Tuning an antibody Fv against a gamma-glutamylcyclotransferase AIG2-like protein

The starting design was an antibody Fv whose binding loops lay mainly against the beta strands of its target, a gamma-glutamylcyclotransferase AIG2-like domain-containing protein from Sphingomonadales. All structures and outcomes here came from comparing computed models, and none was measured.

Target sequence: MRLFAYGVLNRELAKGRAAELIAPLDEGRPATVRGTLYGLRGPDGGWYPILLPDAEGGTVHGMLHDASGVDWPAMDDFEDAHDGPDAEYARRELTVALGEGTATSGFAYCYVRDLPGDAEPIPGGHFGTWLRESGRSAIMGRD

Starting design: VH: QITLKESGPTLVKPTQTLTLTCTFSGFSLSTYGVGVSWIRQPPGKALEWLALIIYDDQKFNNPSLKSRLTVTKDTSKNQVVLTMTNMDPVDTATYYCARGESWVRFAYWGQGTLVTVSS VL: DIQMTQSPSSLSTSVGDRVTITCRASQGIYSDVAWYQQKPGKAPKLLIYEASKLQSGVASRFSGSGSGTDFTFTISSLQPEDVATYFCQQIFELHVTFGQGTKLEIK

Modelled complex:
């Protein structure tokens, strides 16, 4: 079972609960999915990304991890991911490009609400780069 | 209950185009994490994967046959269609459709249909 | 493409014996291997996935192990109904490849 991580579930950004949840992940490898990435501002003024998958969309950059050791119920709860109508995310299996013409599948937390009017596009599809270049900070792992 | 069934001609002549239909029930190909593959097995030989189509209409073909294969779906009819051009006697095989979880983990298979290619 | 080399090509043994079949991937694929059983005239049946996970409804005498490039499929005590051909499959990349098969017979 594999996880595509594109946001705060990232070894370079993760703190507190997020760091605990991703501890079982391997180092991962650079990967991409097709879609659009937006930034949302959290209550602490920090940012988190939302992924809208789209097979004909842009490129979203992240890391693909072996996730065989992950506590999926706990990770889903952290992401507020479920199949109900009020969920912020759903965990979905996407096509993941690994470079050199290689593709696999991986789970990703996909945004399932209507796109907020104050969502900011991340045109390069890379959340960490967008934070750095804009002087923005990630959320503290709370939603 | 999940089922798949292959249908189409059982005899084709060399150079003709083969069209096979996979009709399935008990699931929708619009559901995330679901794909349908075509896989063939020449008599007495190993399985050979042909093509995959997944819920968002992405398609993956066996590179050795890529120019010969077209796979399409009709989600409203619960069907996946394989078209294979320029058939040759070496393409004689049992053709299966299979539901793949994580695209390519084939827990559910059709019964298969033998396609013979001869003059 | 990732090549899956399976060994042995055939095996003949007795009811109650332990059976071991191996599969080697041409590159590292983590634990992304599945094992299938195929009886004559039938479609393959999935037994094991992710190297060691038992598919629902599959007897506990079937097991799998391995990671990286080397994988093992085991039947702990061979039963008469286990006469079949067994295939490994890589499930790492979407360009699917299968092993050539191991024909298992009873002496």
């Amino acid at each position: 079972m594999r996880l595509f991580a594109y946001g705060v579930l990232n070894r370079e950004l993760a703190k507190g609960r997020a760091a605990e949840l991703i501890a079982p992940l391997d180092e991962g490898r650079p990967a991409t999915v097709r879609g659009t990435l937006y930034g949302l501002r959290g209550p602490d003024g920090g940012w988190y990304p939302i992924l809208l998958p789209d097979a004909e969309g842009g490129t979203v950059h992240g890391m693909l991890h072996d996730a065989s050791g992950v506590d999926w119920p706990a990770m889903d709860d952290f992401e507020d991911a479920h199949d109900g109508p009020d969920a912020e995310y759903a965990r979905r299996e996407l096509t993941v490009a690994l470079g050199e013409g290689t593709a696999t599948s991986g789970f990703a937390y996909c945004y399932v609400r209507d796109l907020p009017g104050d969502a900011e596009p991340i045109p390069g599809g890379h959340f960490g780069t967008w934070l750095r270049e804009s002087g923005r900070s990630a959320i503290m792992g709370r939603d | 209950q999940i089922t798949l069934k292959e249908s189409g001609p059982t005899l084709v002549k060399p150079t003709q185009t083969l069209t096979l239909t996979c009709t399935f029930s008990g699931f929708s190909l619009s559901t995330y994490g679901v794909g349908v593959s075509w896989i063939r097995q020449p008599p007495g030989k190993a399985l050979e994967w042909l093509a995959l189509i997944i819920y968002d209409d992405q398609k993956f073909n066996n590179p050795s046959l890529k120019s010969r294969l077209t796979v399409t779906k009709d989600t409203s009819k619960n069907q996946v269609v394989l078209t294979m051009t320029n058939m040759d006697p070496v393409d004689t095989a049992t053709y299966y459709c299979a539901r793949g979880e994580s695209w390519v983990r084939f827990a559910y298979w059709g019964q298969g249909t033998l396609v013979t290619v001869s003059s | 493409d990732i090549q899956m080399t399976q060994s042995p090509s055939s095996l003949s043994t007795s009811v109650g014996d332990r059976v071991t079949i191996t599969c080697r991937a041409s590159q590292g694929i983590y634990s992304d291997v599945a094992w299938y059983q195929q009886k004559p005239g039938k479609a393959p049946k999935l037994l094991i996935y992710e190297a060691s996970k038992l598919q629902s409804g599959v007897a506990s005498r079937f097991s799998g192990s391995g990671s990286g490039t080397d994988f093992t499929f085991t039947i702990s005590s061979l039963q008469p109904e286990d006469v079949a051909t067994y295939f490994c499959q890589q499930i790492f990349e979407l360009h699917v490849t299968f092993g050539q098969g191991t024909k298992l017979e009873i002496k």

H: and L: mark the binder's heavy and light chains, each numbered sequentially, and target residues have no prefix.

The heavy chain covered the target strand from Arg92 to Thr95. H:Tyr32 hydrogen-bonded to Arg92, H:Ser102 to Glu93 and H:Gln58 to Thr95, while H:Phe60 and H:Trp103 set their rings against the same stretch. On the light chain, L:Phe92 and L:Leu94 made backbone hydrogen bonds to Thr104 and Ala103 respectively, and L:Asp32 formed a salt bridge with Arg2. Each mutant was made from, and compared with, the best design so far, called the baseline.

1. The first mutant combined H:Tyr32 to Trp, H:Ser102 to Arg and L:Phe92 to His. The tyrosine had contacted Arg92 and Leu94, the serine Glu93, and the phenylalanine Leu98 and Thr104. For this binder, predicted association with the target was strongly disfavored relative to the baseline. The model could not place it reliably, and this mutant alone could not show which change was responsible.

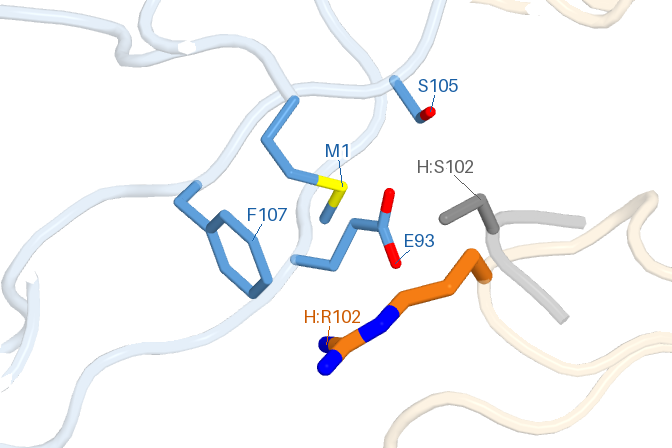
H:Ser102 to Arg, with the old side chain in gray, the new one in orange, and target Met1, Glu93, Ser105 and Phe107 in blue. Throughout, dashed lines are the polar contacts of just the one model drawn; the text counts only contacts that most of the models share.

2. H:Ser102 to Arg was then made alone, replacing the CDR-H3 serine that hydrogen-bonded to Glu93. The complex was predicted to bind far less tightly than the baseline. Again no dependable pose emerged, so this change was enough to upset the interface. Arginine near a glutamate looks attractive, but its long, charged side chain may not have fitted the site.

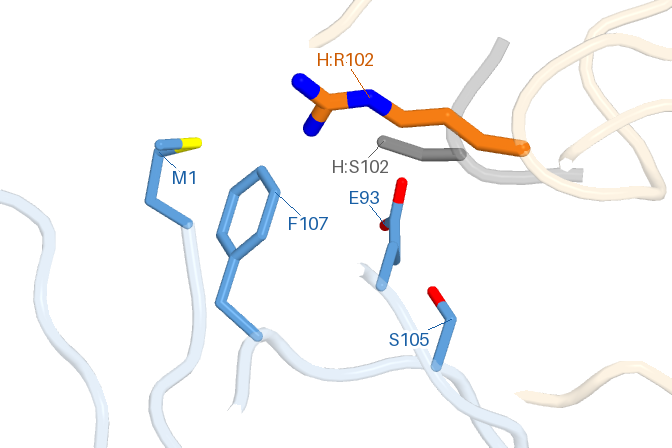
H:Ser102 to Arg among target Met1, Glu93, Ser105 and Phe107.

3. H:Phe60 to Pro replaced the CDR-H2 ring that rested on Thr95. Under this change, computed affinity fell sharply. There was no trustworthy complex to inspect, but proline removes the aromatic surface and restricts the backbone, and either could have mattered.

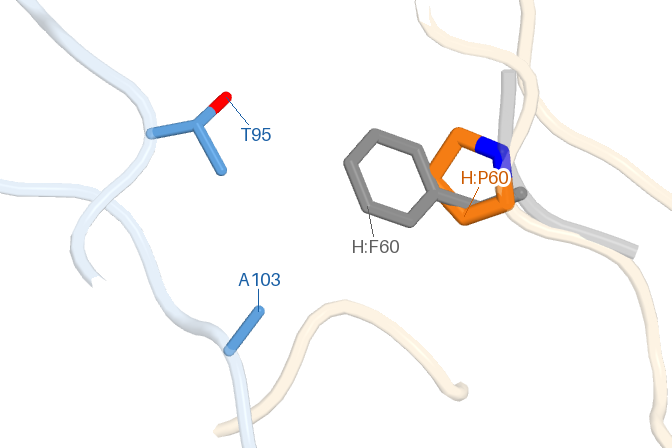
H:Phe60 to Pro beside target Thr95 and Ala103.

4. H:Ser102 to His put an imidazole in place of the hydroxyl near Glu93. The model indicated a stronger interface, and this mutant became the baseline. The histidine kept the hydrogen bond to Glu93 and added packing against both Glu93 and Met1. A compact polar ring probably filled space that serine left open, without arginine's length or fixed charge.

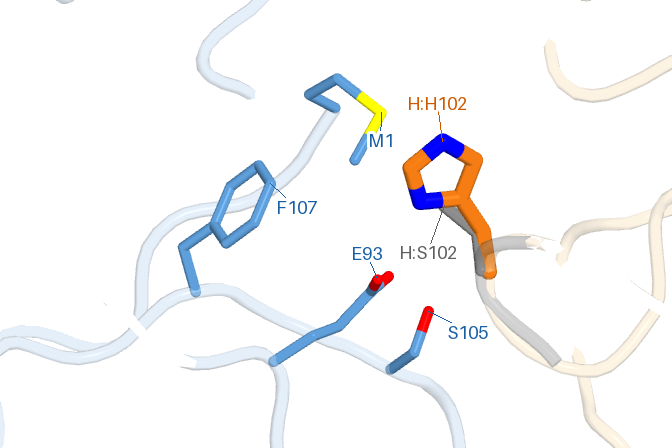
H:Ser102 to His with target Met1, Glu93, Ser105 and Phe107.

5. H:Tyr32 to Thr altered the CDR-H1 residue that lay against Arg92 and hydrogen-bonded to it. With threonine there, modelled association was disfavored relative to the baseline. The new side chain only grazed Arg92, probably because it was short and branched close to the backbone. H:His102 gained contact with Phe107, apparently too little to compensate.

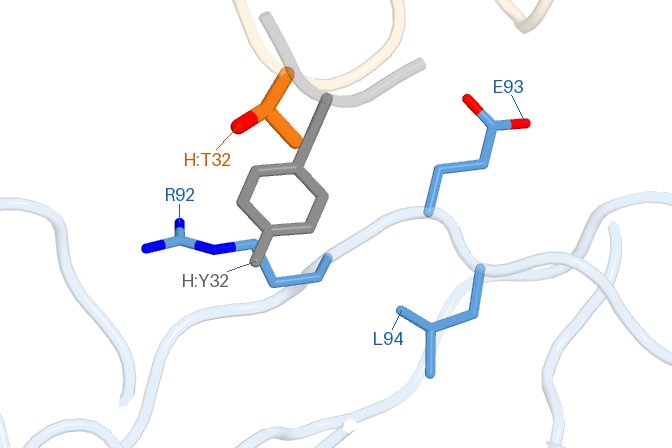
H:Tyr32 to Thr beside target Arg92, Glu93 and Leu94.

6. H:Tyr32 to Val replaced the same partner of Arg92. This complex was predicted to bind much less tightly than the baseline. Valine also hardly reached Arg92. It has roughly threonine's shape without the hydroxyl, so the larger loss suggested that a small, purely nonpolar group suited this charged patch even less.

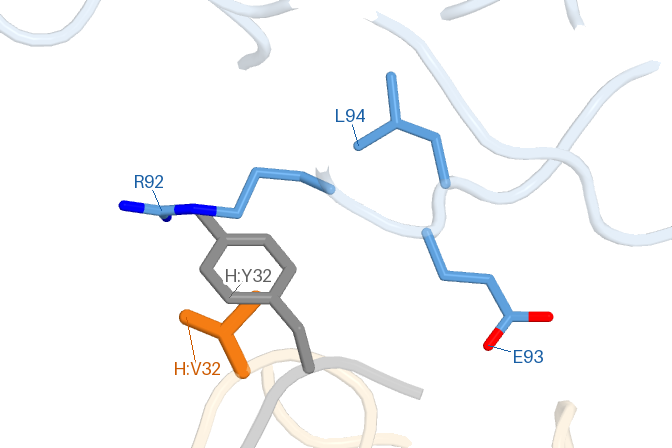
H:Tyr32 to Val beside target Arg92, Glu93 and Leu94.

7. L:Ile91 to Met changed a CDR-L3 residue in marginal contact with Arg2. Predicted affinity hardly moved, and the baseline was kept. Methionine was just as peripheral, so there was presumably little to gain or lose.

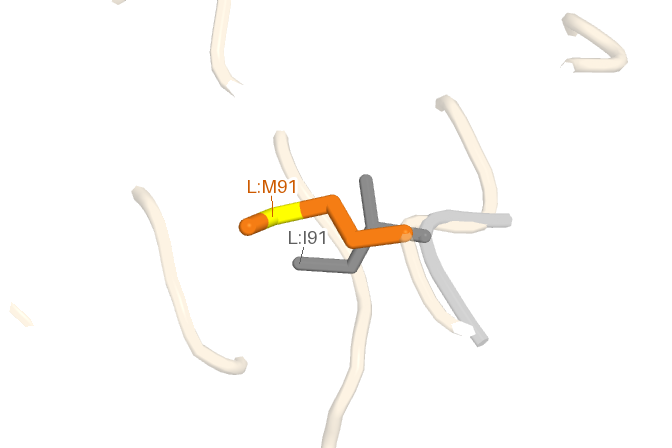
L:Ile91 to Met, with no target residue near enough to be drawn.

8. H:Gln58 to Val came with L:Glu50 to Val and L:Ile91 to Val. The glutamine had rested on Ala55 and hydrogen-bonded to Thr95, while the light-chain residues only brushed Met1 and Arg2 respectively. The model indicated a greatly weakened interface and gave no reliable pose. Valine's side chain cannot hydrogen-bond to Thr95, which made the loss of H:Gln58 a plausible cause, though it was never tested alone.

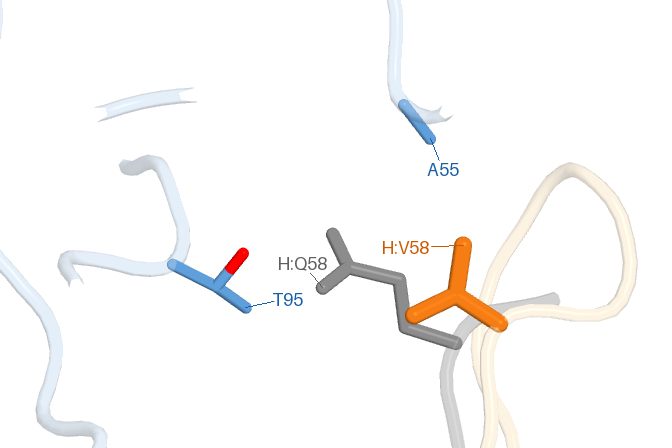
H:Gln58 to Val with target Ala55 and Thr95.

9. This mutant carried L:Tyr30 to Asn, L:Asp32 to Ile and L:Glu93 to Val. The aspartate had formed the salt bridge with Arg2, whereas the tyrosine only skimmed Asp26, and the glutamate Thr102 and Ala103. Predicted association was heavily disfavored relative to the baseline. The binder's placement was uncertain. Losing the charge opposite Arg2 was a likely contributor, but could not be separated from the other changes.

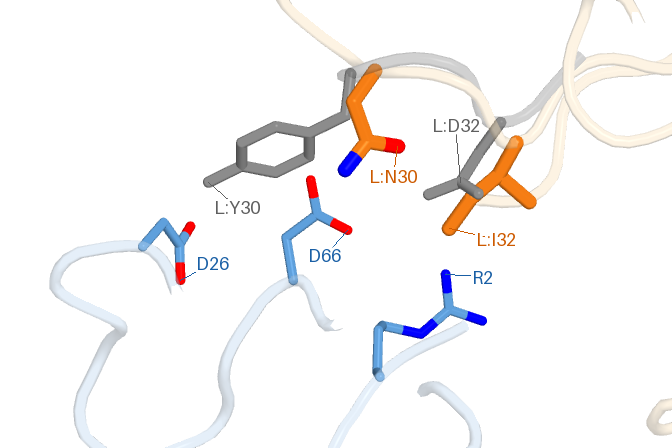
L:Tyr30 to Asn and L:Asp32 to Ile, laid onto the baseline pose, with target Arg2, Asp26 and Asp66.

10. H:Gly33 to Leu, H:Tyr55 to Thr and L:Asp32 to Thr were made together. The glycine had lightly touched Glu93, the tyrosine had grazed Glu93 and Leu94, and the aspartate had paired with Arg2. The complex was computed to bind far less tightly than the baseline, with no settled pose. A second loss involving L:Asp32 pointed again to the salt bridge, although leucine in a glycine's place could also have crowded the strand.

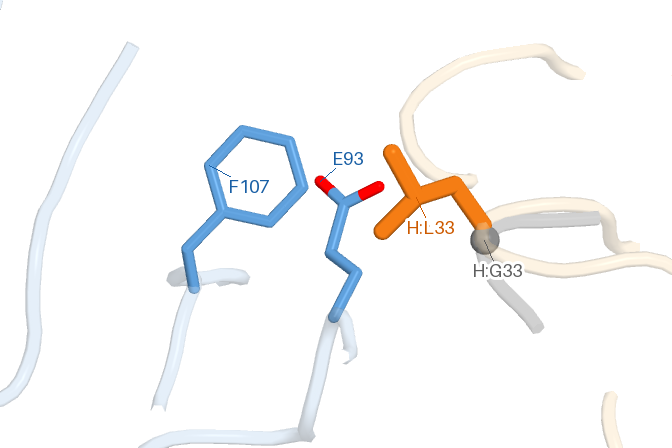
H:Gly33 to Leu, laid onto the baseline pose, with target Glu93 and Phe107.

11. L:Tyr30 to Asn was next made alone, at the residue that skimmed Asp26. Expected affinity stayed about level, and the change was not kept. The asparagine settled against Asp66 and L:Phe92 gained contact with Arg29, without evident benefit. This suggested that the loss in mutant 9 depended on its other changes.

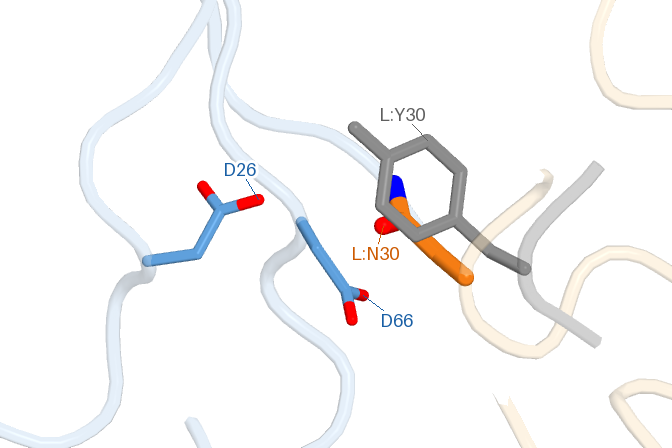
L:Tyr30 to Asn with target Asp26 and Asp66.

12. H:Trp103 to Phe reduced the CDR-H3 ring that, in the baseline, sat on Leu94 and Ser105. In the model this strengthened the interface, and the mutant became the baseline. Phenylalanine kept those contacts and also reached Glu93 and Thr95. H:Gly33 gained a backbone-to-backbone hydrogen bond with Glu93, H:Tyr32 met Leu94, and L:Leu94 met Thr95, although H:His102 left Met1. The smaller ring probably let the surrounding loops seat more closely on the strand.

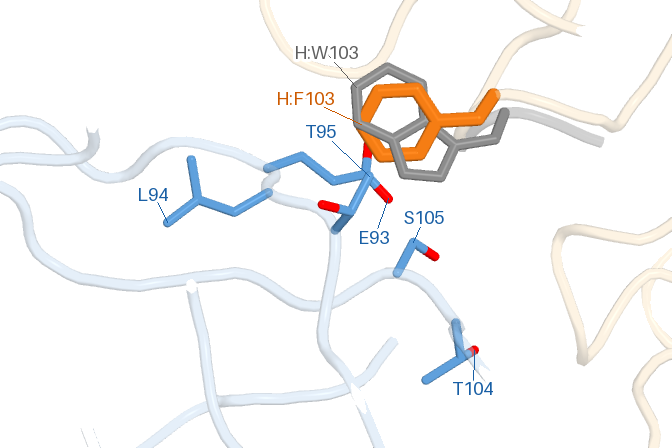
H:Trp103 to Phe among target Glu93, Leu94, Thr95, Thr104 and Ser105.

13. H:Ser30 to Asp, H:Tyr32 to Asn and L:Ile91 to Thr came together. The serine had no stable target contact, the tyrosine hydrogen-bonded to Arg92 and lay against it and Leu94, and the isoleucine brushed Arg2. For this binder, predicted association was favored over the baseline, and all three changes were carried forward. H:Asn32 packed against Arg92 and Glu93, and both it and H:Tyr55 hydrogen-bonded to the Glu93 backbone, while H:Gly33 lost its bond there. H:Gln58 gained packing on Thr95. H:Asp30 and L:Thr91 stayed peripheral. Asparagine's amide may have engaged the strand in a way threonine and valine could not, but no mutant isolated its contribution.

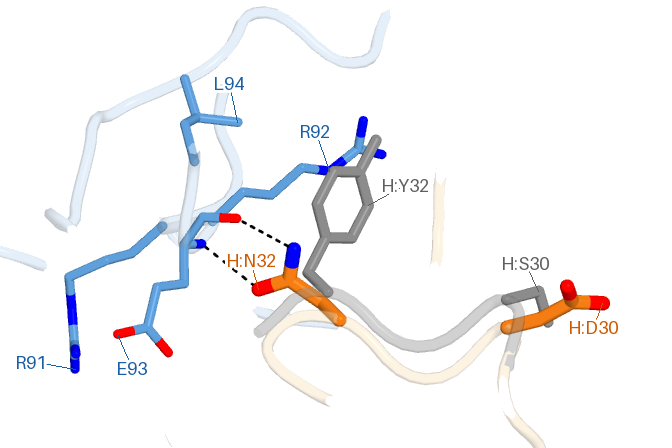
H:Tyr32 to Asn and H:Ser30 to Asp with target Arg91, Arg92, Glu93 and Leu94.

14. H:Phe60 to Tyr added a hydroxyl to the ring resting on Thr95. The complex was predicted to bind about as tightly as the baseline, which was retained. Tyrosine kept the Thr95 contact, though H:Gln58 lost its packing there. Taken with the proline result, this suggested that the ring was useful and the hydroxyl added little.

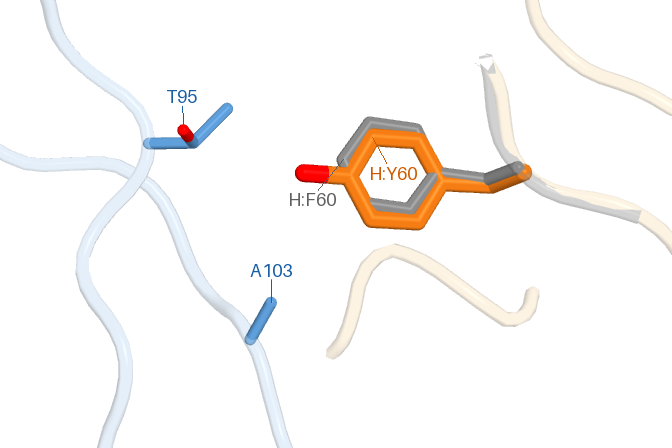
H:Phe60 to Tyr beside target Thr95 and Ala103.

15. L:His95 to Ser changed a CDR-L3 residue with no persistent target contact. The modelled interface remained about as strong, and the change was not kept. Serine found no steady partner either, which probably explained the indifference.

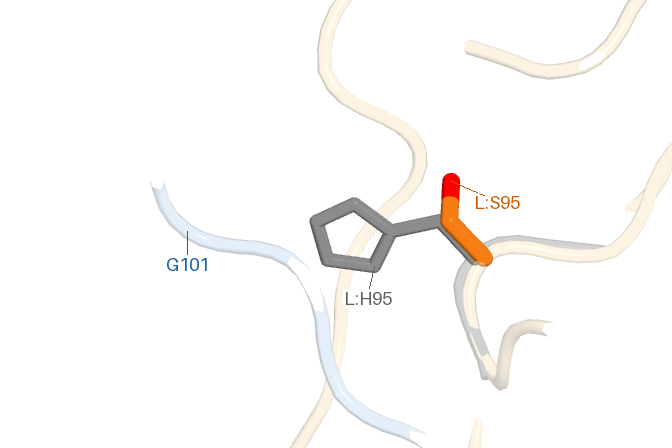
L:His95 to Ser with target Gly101.

The best design was mutant 13, which was predicted to bind far better than the start, with a confidently modelled interface. It carried H:Ser30 to Asp, H:Tyr32 to Asn, H:Ser102 to His, H:Trp103 to Phe and L:Ile91 to Thr.

Final design: VH: QITLKESGPTLVKPTQTLTLTCTFSGFSLDTNGVGVSWIRQPPGKALEWLALIIYDDQKFNNPSLKSRLTVTKDTSKNQVVLTMTNMDPVDTATYYCARGEHFVRFAYWGQGTLVTVSS VL: DIQMTQSPSSLSTSVGDRVTITCRASQGIYSDVAWYQQKPGKAPKLLIYEASKLQSGVASRFSGSGSGTDFTFTISSLQPEDVATYFCQQTFELHVTFGQGTKLEIK

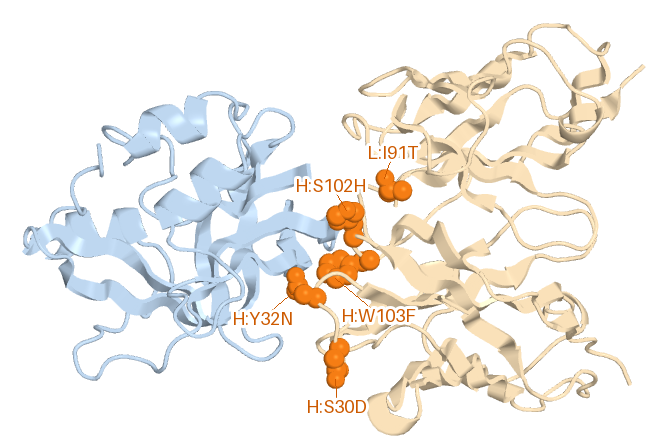
The whole final complex, with the target in pale blue, the binder in pale orange, and side chains that differ from the start as orange spheres.

Against this target, the predictions favored a close fit along the strand from Arg92 to Thr95. The clearest preferences, each shown by a single change, were histidine at H:102 to pack against and hydrogen-bond to Glu93, and phenylalanine over tryptophan at H:103. At H:32 they favored a polar side chain able to reach Arg92 and hydrogen-bond to the strand, as tyrosine and asparagine did. Either phenylalanine or tyrosine served at H:60 against Thr95.

The predictions also supported keeping the H:Gln58 amide at Thr95 and the L:Asp32 charge opposite Arg2, though that evidence came only from combined changes. L:Phe92 and L:Leu94 provided hydrophobic packing and backbone hydrogen bonds around Leu98, Ala103 and Thr104 in both the starting and final designs, while L:30, L:91 and L:95 tolerated the single changes tried. The substitutions to avoid, as modelled, were arginine at H:102, proline at H:60, and threonine or especially valine at H:32.